Designing a nanobody against an Mrr domain protein

The surface this nanobody covers is mostly one side of a helix near the start of the target chain, where charged side chains surround a small hydrophobic patch. A loop and a helix from later in the chain complete the site. The target is a type IV restriction endonuclease Mrr domain-containing protein from the TACK group of archaea.

Target sequence: MEKGKELEDFIEKIAEEHGWRVEKRRKYGDRILDLVISKGGTVFIVQSKNTDQAMPSDVSQTRKDFEEYVRWLLEEKLGLSVVPILVSRSFSDGAKGRARGYGVLLYTVDELESLLAERARAREDD

Starting nanobody: QVQLQESGGGLVQAGGSLRLSCAASGSISSFSYTGWYRQAPGKQREFVAISNSEYAAYAGSVKGRFTISRDNAKNTVYLQMNSLEPEDTAVYYCNVKHGNTEYWGQGTQVTVSA

Predicted structure:
Amino acid sequence: MEKGKELEDFIEKIAEEHGWRVEKRRKYGDRILDLVISKGGTVFIVQSKNTDQAMPSDVSQTRKDFEEYVRWLLEEKLGLSVVPILVSRSFSDGAKGRARGYGVLLYTVDELESLLAERARAREDD
Amino acid sequence: QVQLQESGGGLVQAGGSLRLSCAASGSISSFSYTGWYRQAPGKQREFVAISNSEYAAYAGSVKGRFTISRDNAKNTVYLQMNSLEPEDTAVYYCNVKHGNTEYWGQGTQVTVSA
């Protein structure tokens, strides 16, 4: 089993169990986005790395995926709240620094699940 | 084509423990995930636990009491259920994803008496 597909399928299943829609490996412009997770007016652009530690280049890649999705969104004239997320077991200091500069959220798998569960309840209360 | 056989269900008193097993006809190392769901009479099937080679996730109602695990050599997935409550009474189903397809077992009954 390809490790990237294993992690993507796992995240997809967790998101669906919390009521989110998931698109996997869909092309936007010239980029293939790992996971686009949406519910209501909120969209998470999620790149997942099945490695011990995410590096600054992973953050940059996540930012580029987000920028391509936002470009598509603007062409479609859709008003959605889009949040880029990089998922890994851990993050180097360089990655943390770059994430602050790029506005990329850094989550472990457990933290992403908690976010999806919490945001699912908040959206239902709207 | 994956076939799944659950076992280990039964009657147990509240506070007790039970271990469910799910034997797979294929190599479980090739599955994207393995998991457990349950369905009580008159209710919809609900998520209990899911794992892959590295991560596990649990429904809030069972977290801290249930543990999912696997034995790749035996191609078997386990659900260790501790501190059982009457609300845990249900038919428990094993679930796996192989390729783009989900597979389900036939289910095993767990009954927790007060």
């Amino acid at each position: 089993m390809e490790k990237g597909k294993e992690l993507e399928d796992f995240i997809e299943k967790i998101a669906e169990e919390h009521g989110w829609r998931v698109e996997k490996r869909r092309k936007y412009g010239d980029r293939i986005l790992d996971l686009v997770i949406s519910k209501g007016g909120t969209v998470f652009i999620v790149q997942s790395k099945n490695t011990d530690q995410a590096m600054p280049s992973d953050v940059s890649q996540t930012r580029k995926d987000f920028e391509e999705y936002v470009r598509w969104l603007l062409e479609e004239k859709l008003g959605l709240s889009v949040v880029p997320i990089l998922v890994s077991r851990s993050f180097s200091d360089g990655a943390k620094g770059r994430a602050r500069g790029y506005g990329v959220l850094l989550y472990t798998v457990d933290e992403l699940e908690s976010l999806l569960a919490e945001r699912a309840r908040a959206r239902e209360d709207d | 084509q994956v076939q799944l056989q659950e076992s280990g269900g039964g009657l147990v008193q509240a506070g007790g423990s039970l271990r469910l097993s799910c034997a797979a006809s294929g190599s479980i190392s090739s599955f994207s995930y393995t998991g457990w769901y349950r369905q009580a009479p008159g209710k919809q099937r609900e998520f209990v636990a899911i794992s892959n080679s590295e991560y596990a996730a649990y429904a809030g109602s069972v977290k801290g009491r249930f543990t999912i695990s696997r034995d790749n050599a035996k191609n078997t997935v386990y659900l260790q259920m501790n501190s059982l409550e009457p609300e845990d009474t249900a038919v428990y189903y094993c679930n796996v994803k192989h390729g783009n397809t989900e597979y389900w077992g036939q289910g095993t009954q767990v009954t927790v008496s007060a």

Residues are numbered sequentially along each chain, without an antibody numbering scheme. All structures and binding effects here are computed, and none has been checked by experiment. Each mutant is made from the best design so far and compared with it, beginning with the starting nanobody.

1. Q: The binder's Tyr55, in CDR2, rests against the target's Leu7, Phe10 and Val109. What does Y55L do to the predicted strength of the complex? A: It weakens it greatly, and the mutant has no reliable modeled position on the target. Leucine is hydrophobic too, but probably lacks the reach and flat face needed to cover this patch. Tyr55 stays.

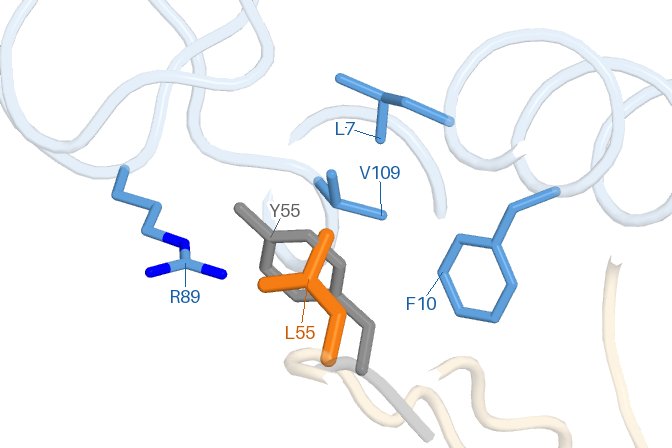
Y55L beside target Leu7, Phe10, Arg89 and Val109, with the old side chain in gray, the new one in orange and target residues in blue. In every panel, a dashed line is a polar contact in that particular model; the description keeps to bonds found in a majority of the models.

2. Q: The binder's Tyr33 (CDR1) lies against target Asp9 and Lys13, while its Ser53 (CDR2) hydrogen-bonds to target Lys3 and Glu6. Is predicted binding preserved in Y33G/S53H? A: No, it is sharply reduced, and the model cannot place the binder with confidence. Glycine removes a whole ring and histidine may crowd a close polar contact, so either could be responsible.

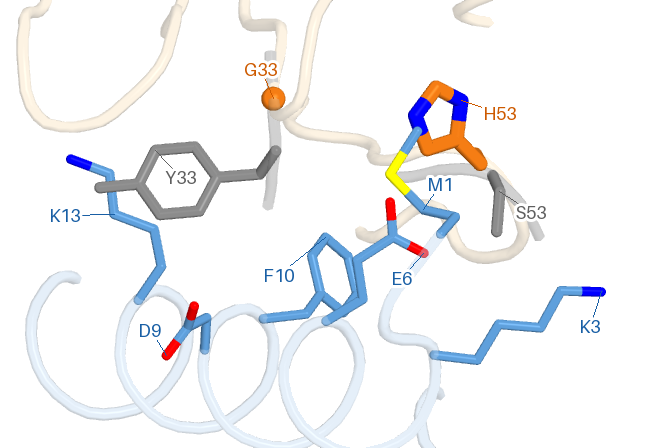
Y33G/S53H with target Lys3, Glu6, Asp9, Phe10 and Lys13.

3. Q: S30T/Y33L changes CDR1's Ser30, which has no lasting contact, and the Tyr33 ring that covers target Asp9 and Lys13. Would it be preferred over the best design so far? A: No, the starting design is predicted to bind better. The mutant's placement is uncertain, but the lost ring is the likelier cause, since leucine offers less surface.

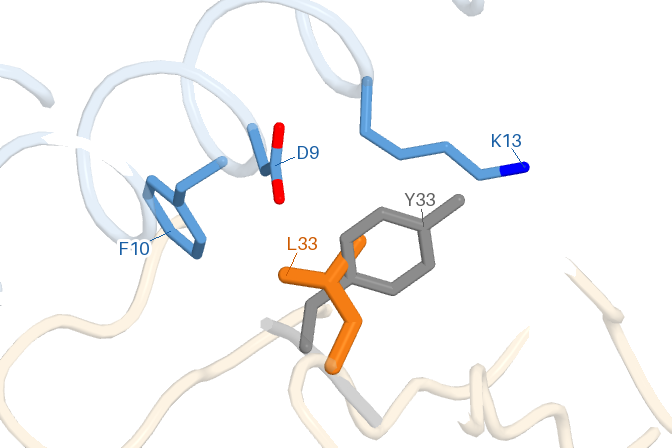
Y33L with target Asp9, Phe10 and Lys13.

4. Q: The binder's Glu54 (CDR2) forms a salt bridge with target Arg89, and its Gly99 (CDR3) grazes target Lys5. Is the interaction likely to be reinforced by E54W/G99Q? A: No, it is likely undermined, and no dependable pose emerges. Tryptophan cannot replace the charge pairing, though adding a side chain at position 99 may also cost something.

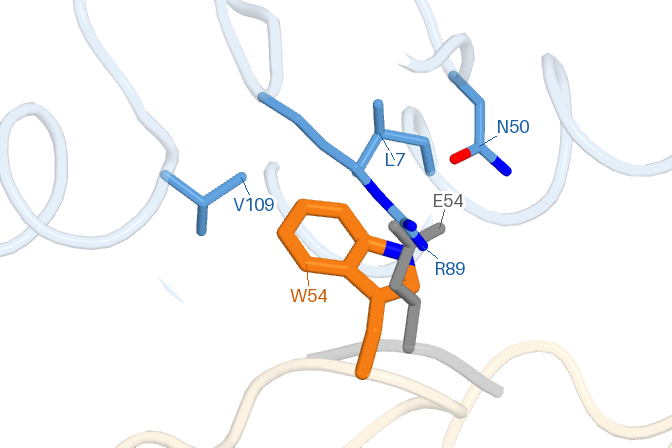
E54W with target Leu7, Asn50, Arg89 and Val109.

5. Q: S29F/Y33R replaces CDR1's Ser29, which makes no steady contact, along with Tyr33, the neighbor of target Asp9 and Lys13. Would it hurt the binder's grip? A: Yes, it is expected to weaken binding, leaving the pose unresolved. Arginine might pair with Asp9, but it would also bring positive charge close to Lys13. The phenylalanine's share in the result is unknown.

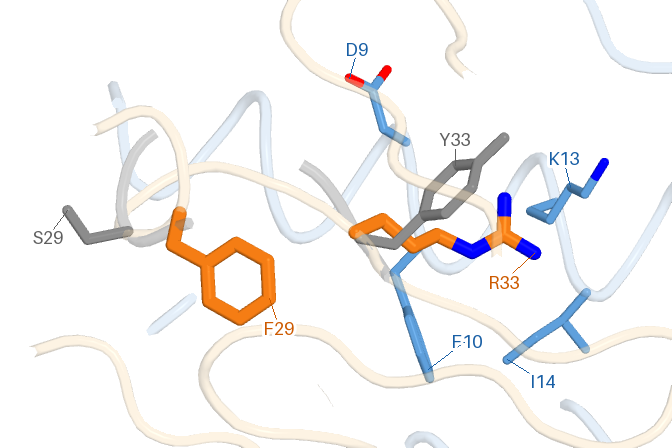
S29F/Y33R overlaid on the earlier design's pose, with target Asp9, Phe10, Lys13 and Ile14.

6. Q: The binder's Ser32 (CDR1) sits against target Asp9 and hydrogen-bonds to it, while its Asn100 (CDR3) just brushes target Lys5. Is S32A/N100I predicted to be better, worse or a tie? A: Much worse, with no trustworthy pose. Both mutations strip a polar group from beside a charged residue. Losing the serine hydroxyl is a plausible cause, though it is not tested alone.

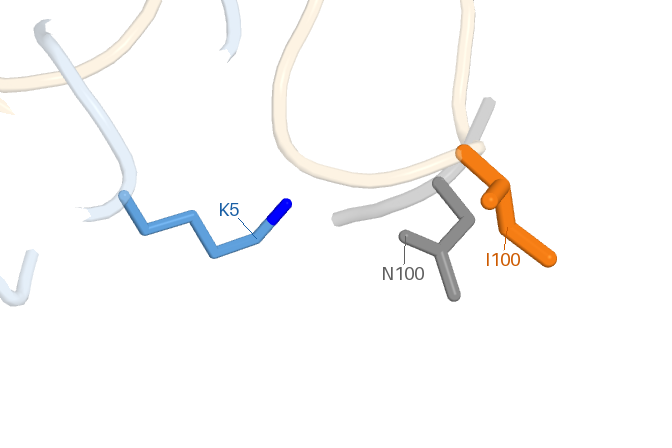
N100I overlaid on the earlier design's pose, with target Lys5.

7. Q: Ser51 in CDR2 lightly touches target Phe10, and Glu102 in CDR3 forms a salt bridge with target Lys13. What does S51A/E102L do to the modeled complex? A: It weakens it, and the binder's position becomes uncertain. Leucine cannot offset the lysine's charge, which may matter here, but the alanine could contribute too.

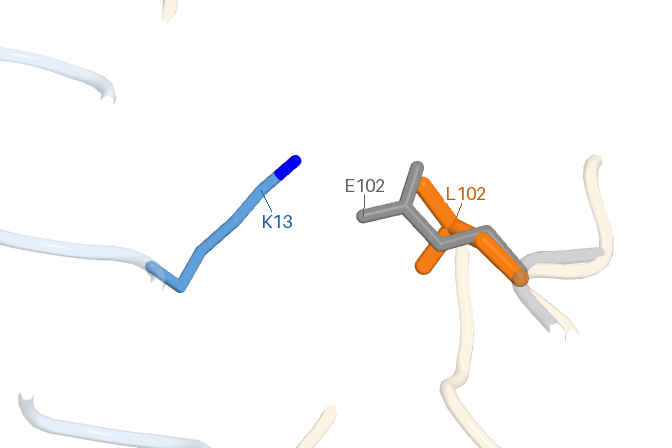
E102L overlaid on the earlier design's pose, with target Lys13.

8. Q: S32N/G99K alters the binder serine that bonds to target Asp9 and the glycine that skims target Lys5. Is predicted binding preserved? A: No, it falls steeply, and the model settles on no clear pose. Asparagine can donate hydrogen bonds but may not fit as serine does, while the new lysine could repel Lys5.

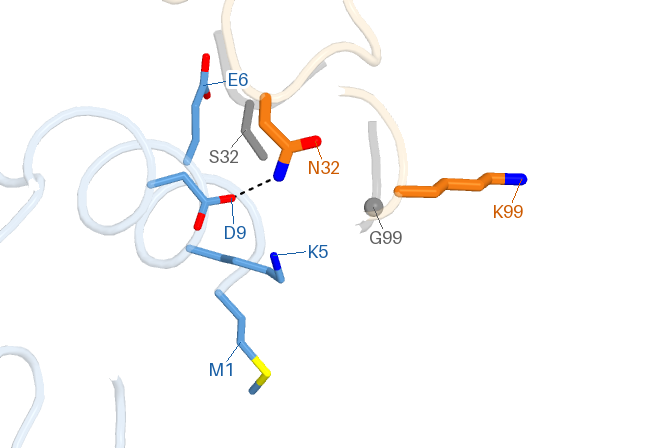
S32N/G99K with target Met1, Lys5, Glu6 and Asp9.

9. Q: In CDR2, Ser53 bonds to target Lys3 and Glu6, and Tyr55 covers target Leu7, Phe10 and Val109. Would S53R/Y55T be preferred for engaging the target? A: No, the starting design is predicted to bind far better, and the mutant cannot be reliably placed. Losing the ring was enough to do harm in Y55L, so threonine alone might explain this. A bulky arginine near Lys3 may add to it.

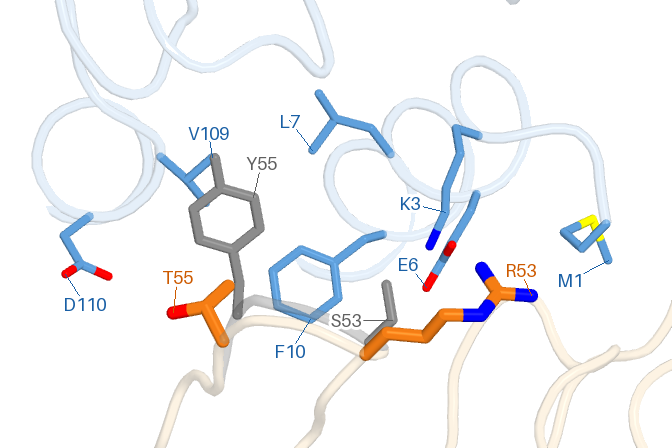
S53R/Y55T overlaid on the earlier design's pose, with target Lys3, Glu6, Leu7, Phe10 and Val109.

10. Q: CDR2's Ile50 nestles against target Phe10 and Lys13, while its Tyr58 has only a glancing contact with target Glu113. Is the interaction likely to be reinforced by I50L/Y58W? A: No, it is likely undermined, and the pose is in doubt. Leucine has isoleucine's size but branches farther from the backbone, which may spoil the fit. The larger ring at position 58 could also be at fault.

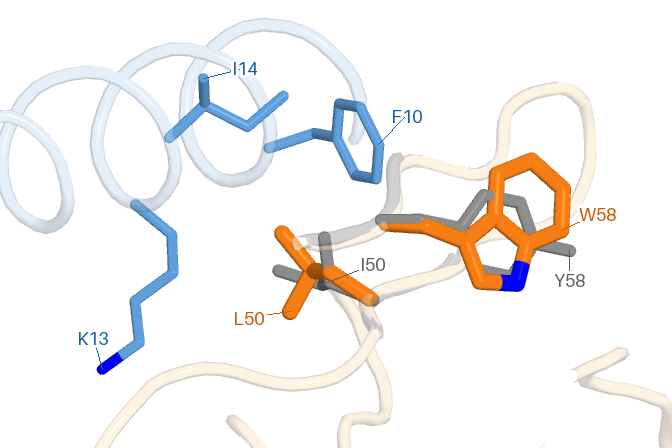
I50L/Y58W with target Phe10, Lys13 and Ile14.

11. Q: Thr101 in CDR3 makes no consistent contact with the target. Would T101K hurt the binder's grip? A: No, predicted binding holds about steady. The lysine finds no regular partner either, which probably explains why the added charge matters little. The mutation is not kept.

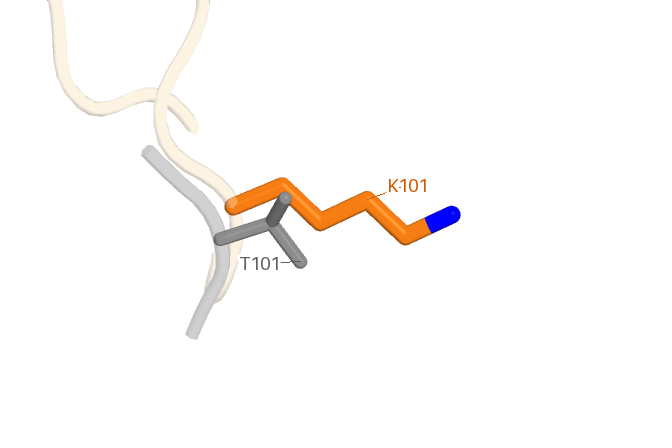
T101K, with no target residue close enough to be drawn.

12. Q: The binder's Ser30 has no steady contact, and its Ser51 only grazes target Phe10. Is S30N/S51D predicted to be better, worse or a tie? A: Roughly a tie. Asn30 brushes target Glu6, Asp51 still grazes Phe10, and the binder's Ala57 comes to rest on target Glu113. Meanwhile, the binder loses Tyr33's contact with Asp9, Asn52's contact with Glu6 and Ser53's backbone hydrogen bond to Glu6. These changes may cancel out, and the starting design remains the best so far.

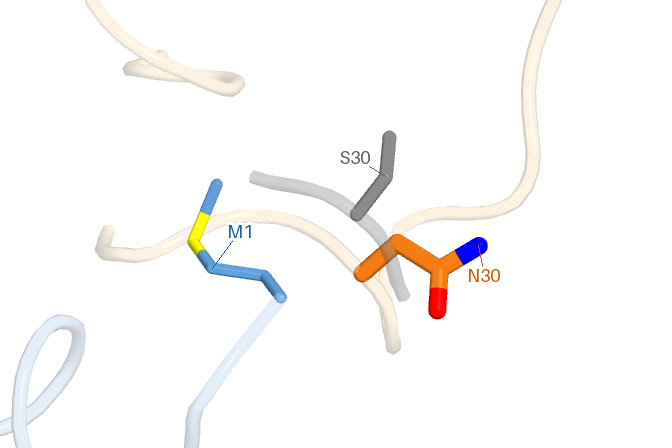
S30N with target Met1.

13. Q: S30D/S51V changes the same two binder serines, one without a regular partner and one at the edge of target Phe10. What does it do to the predicted strength of the complex? A: It strengthens it. Asp30 only skims target Met1 and Val51 only skims Phe10, so their own contacts explain little. Elsewhere, the binder's Ile50 gains contact with target Ile14, and its Gly99 backbone hydrogen-bonds to target Lys5. The pair may help indirectly by adjusting how the loops sit. Both mutations are carried forward.

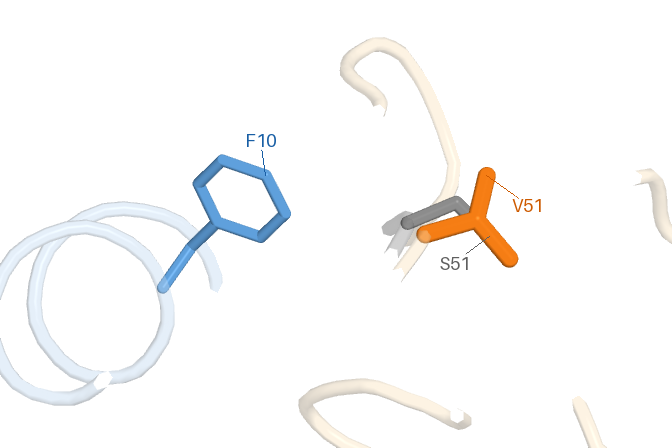
S51V with target Phe10.

14. Q: The binder's Ile50 now meets target Phe10, Lys13 and Ile14, and its Ala56 (CDR2) lightly touches target Phe10 and Asp110. Is predicted binding preserved in I50L/A56P? A: No, it is reduced. Leu50 keeps Phe10 and Lys13 but loses Ile14, while Pro56 makes the same faint contacts as alanine. This is a second setback involving Leu50, suggesting a poor shape match, although proline could also strain the loop. Neither is kept.

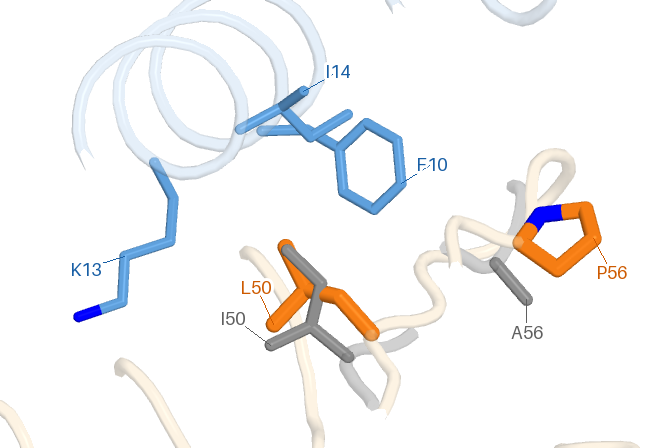
I50L/A56P with target Phe10, Lys13 and Ile14.

15. Q: Ala57 in CDR2 makes only marginal contact with target Phe10, Ile14 and Glu113. Would A57S be preferred over the best design so far? A: Yes, it is predicted to bind better. Ser57 hydrogen-bonds to Glu113, so a hydroxyl that adds little bulk appears to turn a loose contact into a specific one. As the only change, A57S earns the credit and is kept.

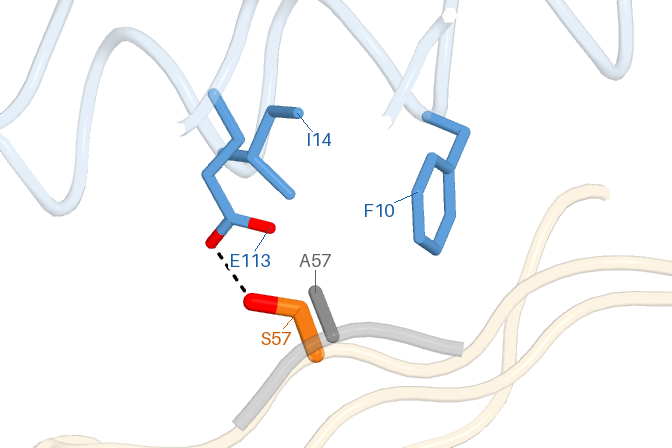
A57S with target Phe10, Ile14 and Glu113.

16. Q: At this stage the binder's Tyr33 lies against target Asp9, Phe10 and Lys13, and its Ile50 shares the last two. Is the interaction likely to be reinforced by Y33W/I50V? A: Yes, likely reinforced. Trp33 and Val50 keep the same partners, and a broader ring beside a smaller branched residue may fill the space better, though their effects cannot be separated. The predicted gain comes despite three lost binder-to-target contacts: Tyr37 with Glu17 (the close packing), Tyr55 with Leu7, and the salt bridge from Glu102 to Lys13. This becomes the best design so far.

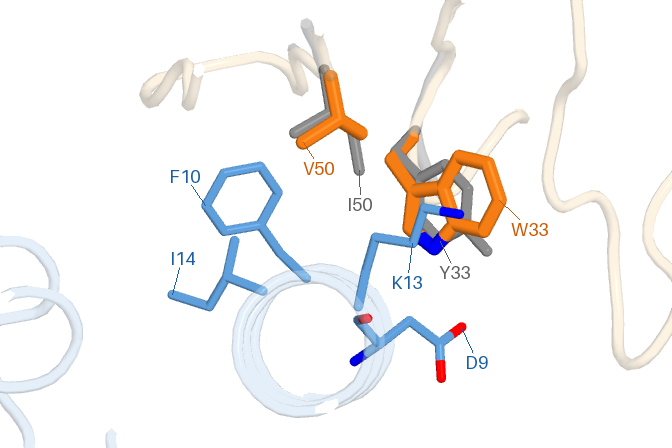
Y33W/I50V with target Asp9, Phe10, Lys13 and Ile14.

17. Q: In CDR3, Lys97 forms a salt bridge with target Glu12 but sits near the like charge of target Lys24, and Gly99 bonds through its backbone to target Lys5. Would K97T/G99D hurt the binder's grip? A: Yes, it is expected to weaken binding severely, and no convincing pose remains. Any relief from repulsion is apparently outweighed by losing the salt bridge, or by replacing a glycine whose flexibility may shape the loop. Both mutations are dropped.

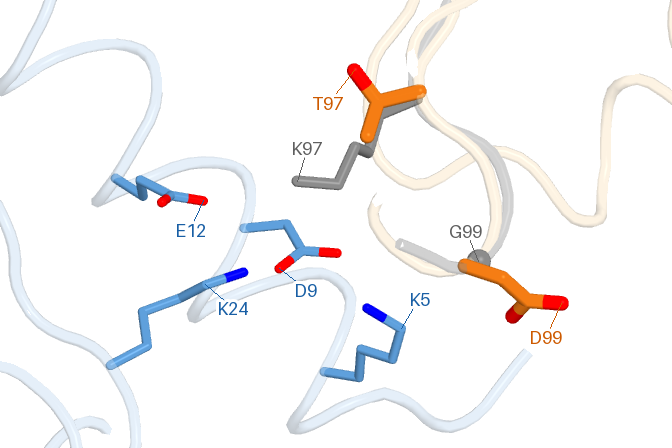
K97T/G99D overlaid on the earlier design's pose, with target Lys5, Asp9, Glu12 and Lys24.

18. Q: Phe31 in CDR1 just reaches target Met1 and Glu6. Is F31L predicted to be better, worse or a tie? A: About a tie. Leucine makes the same slight contacts, suggesting that this peripheral ring contributes little to the interface. Phe31 stays.

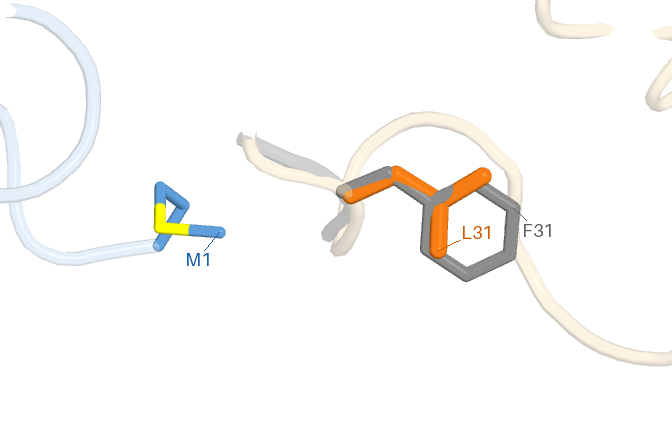
F31L with target Met1.

19. Q: The binder's Ser32 hydrogen-bonds to target Asp9, and its Ser53 bonds to target Glu6 through both side chain and backbone. What does S32Y/S53N do to the predicted strength of the complex? A: It weakens it greatly, and the binder shifts. Tyr32 lies against target Lys5, Glu6 and Asp9 without the hydrogen bond, while Asn53 has no steady contact. The binder also loses Trp33's contact with Asp9, Asn52's contact with Glu6 and Lys97's salt bridge to Glu12. Larger side chains probably cannot sit as close to the helix, so both serines stay.

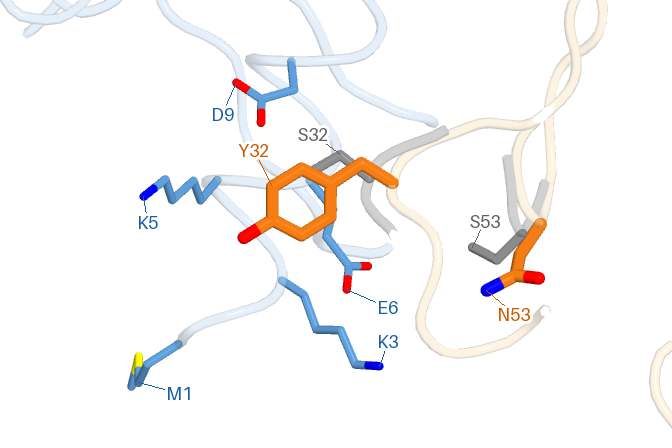
S32Y/S53N with target Lys3, Lys5, Glu6 and Asp9.

The best design overall is mutant 16, which carries S30D/Y33W/I50V/S51V/A57S. Its interface is modeled with confidence, and it is predicted to bind far better than the starting nanobody.

Final sequence: QVQLQESGGGLVQAGGSLRLSCAASGSISDFSWTGWYRQAPGKQREFVAVVNSEYASYAGSVKGRFTISRDNAKNTVYLQMNSLEPEDTAVYYCNVKHGNTEYWGQGTQVTVSA

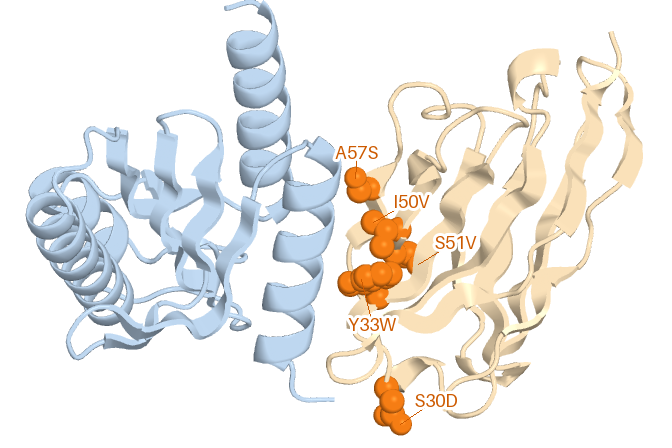
The whole final complex, with the target in pale blue, the binder in pale orange and the side chains that differ from the start as orange spheres.

So what does this target want? The predictions favor aromatic cover around its Phe10. The binder's Tyr55 spans Phe10 and Val109, and its Trp33 lies across Asp9, Phe10 and Lys13, with the compact, branched Val50 alongside. The binder's Asn52 also meets Phe10 and Glu6, while framework residues Tyr37 and Phe47 extend the interface to Glu17, though these three were never varied.

Around that center, the predictions favor small hydroxyl groups facing the target's acids: Ser32 to Asp9, Ser53 to Glu6 and Ser57 to Glu113. They also favor keeping the binder's Glu54 opposite Arg89, Lys97 opposite Glu12, and Gly99 and Asn100 beside Lys5. Asp30 and Val51 help as a pair for less obvious reasons, while positions 31 and 101 tolerate the substitutions tried.

The changes to avoid, by these predictions, are removing the rings at 33 or 55, replacing the serines at 32 or 53, putting leucine at 50 and adding a side chain at 99. Most of those warnings come from double mutants, so the firmest single-residue lessons are to keep Tyr55 and to give position 57 a serine.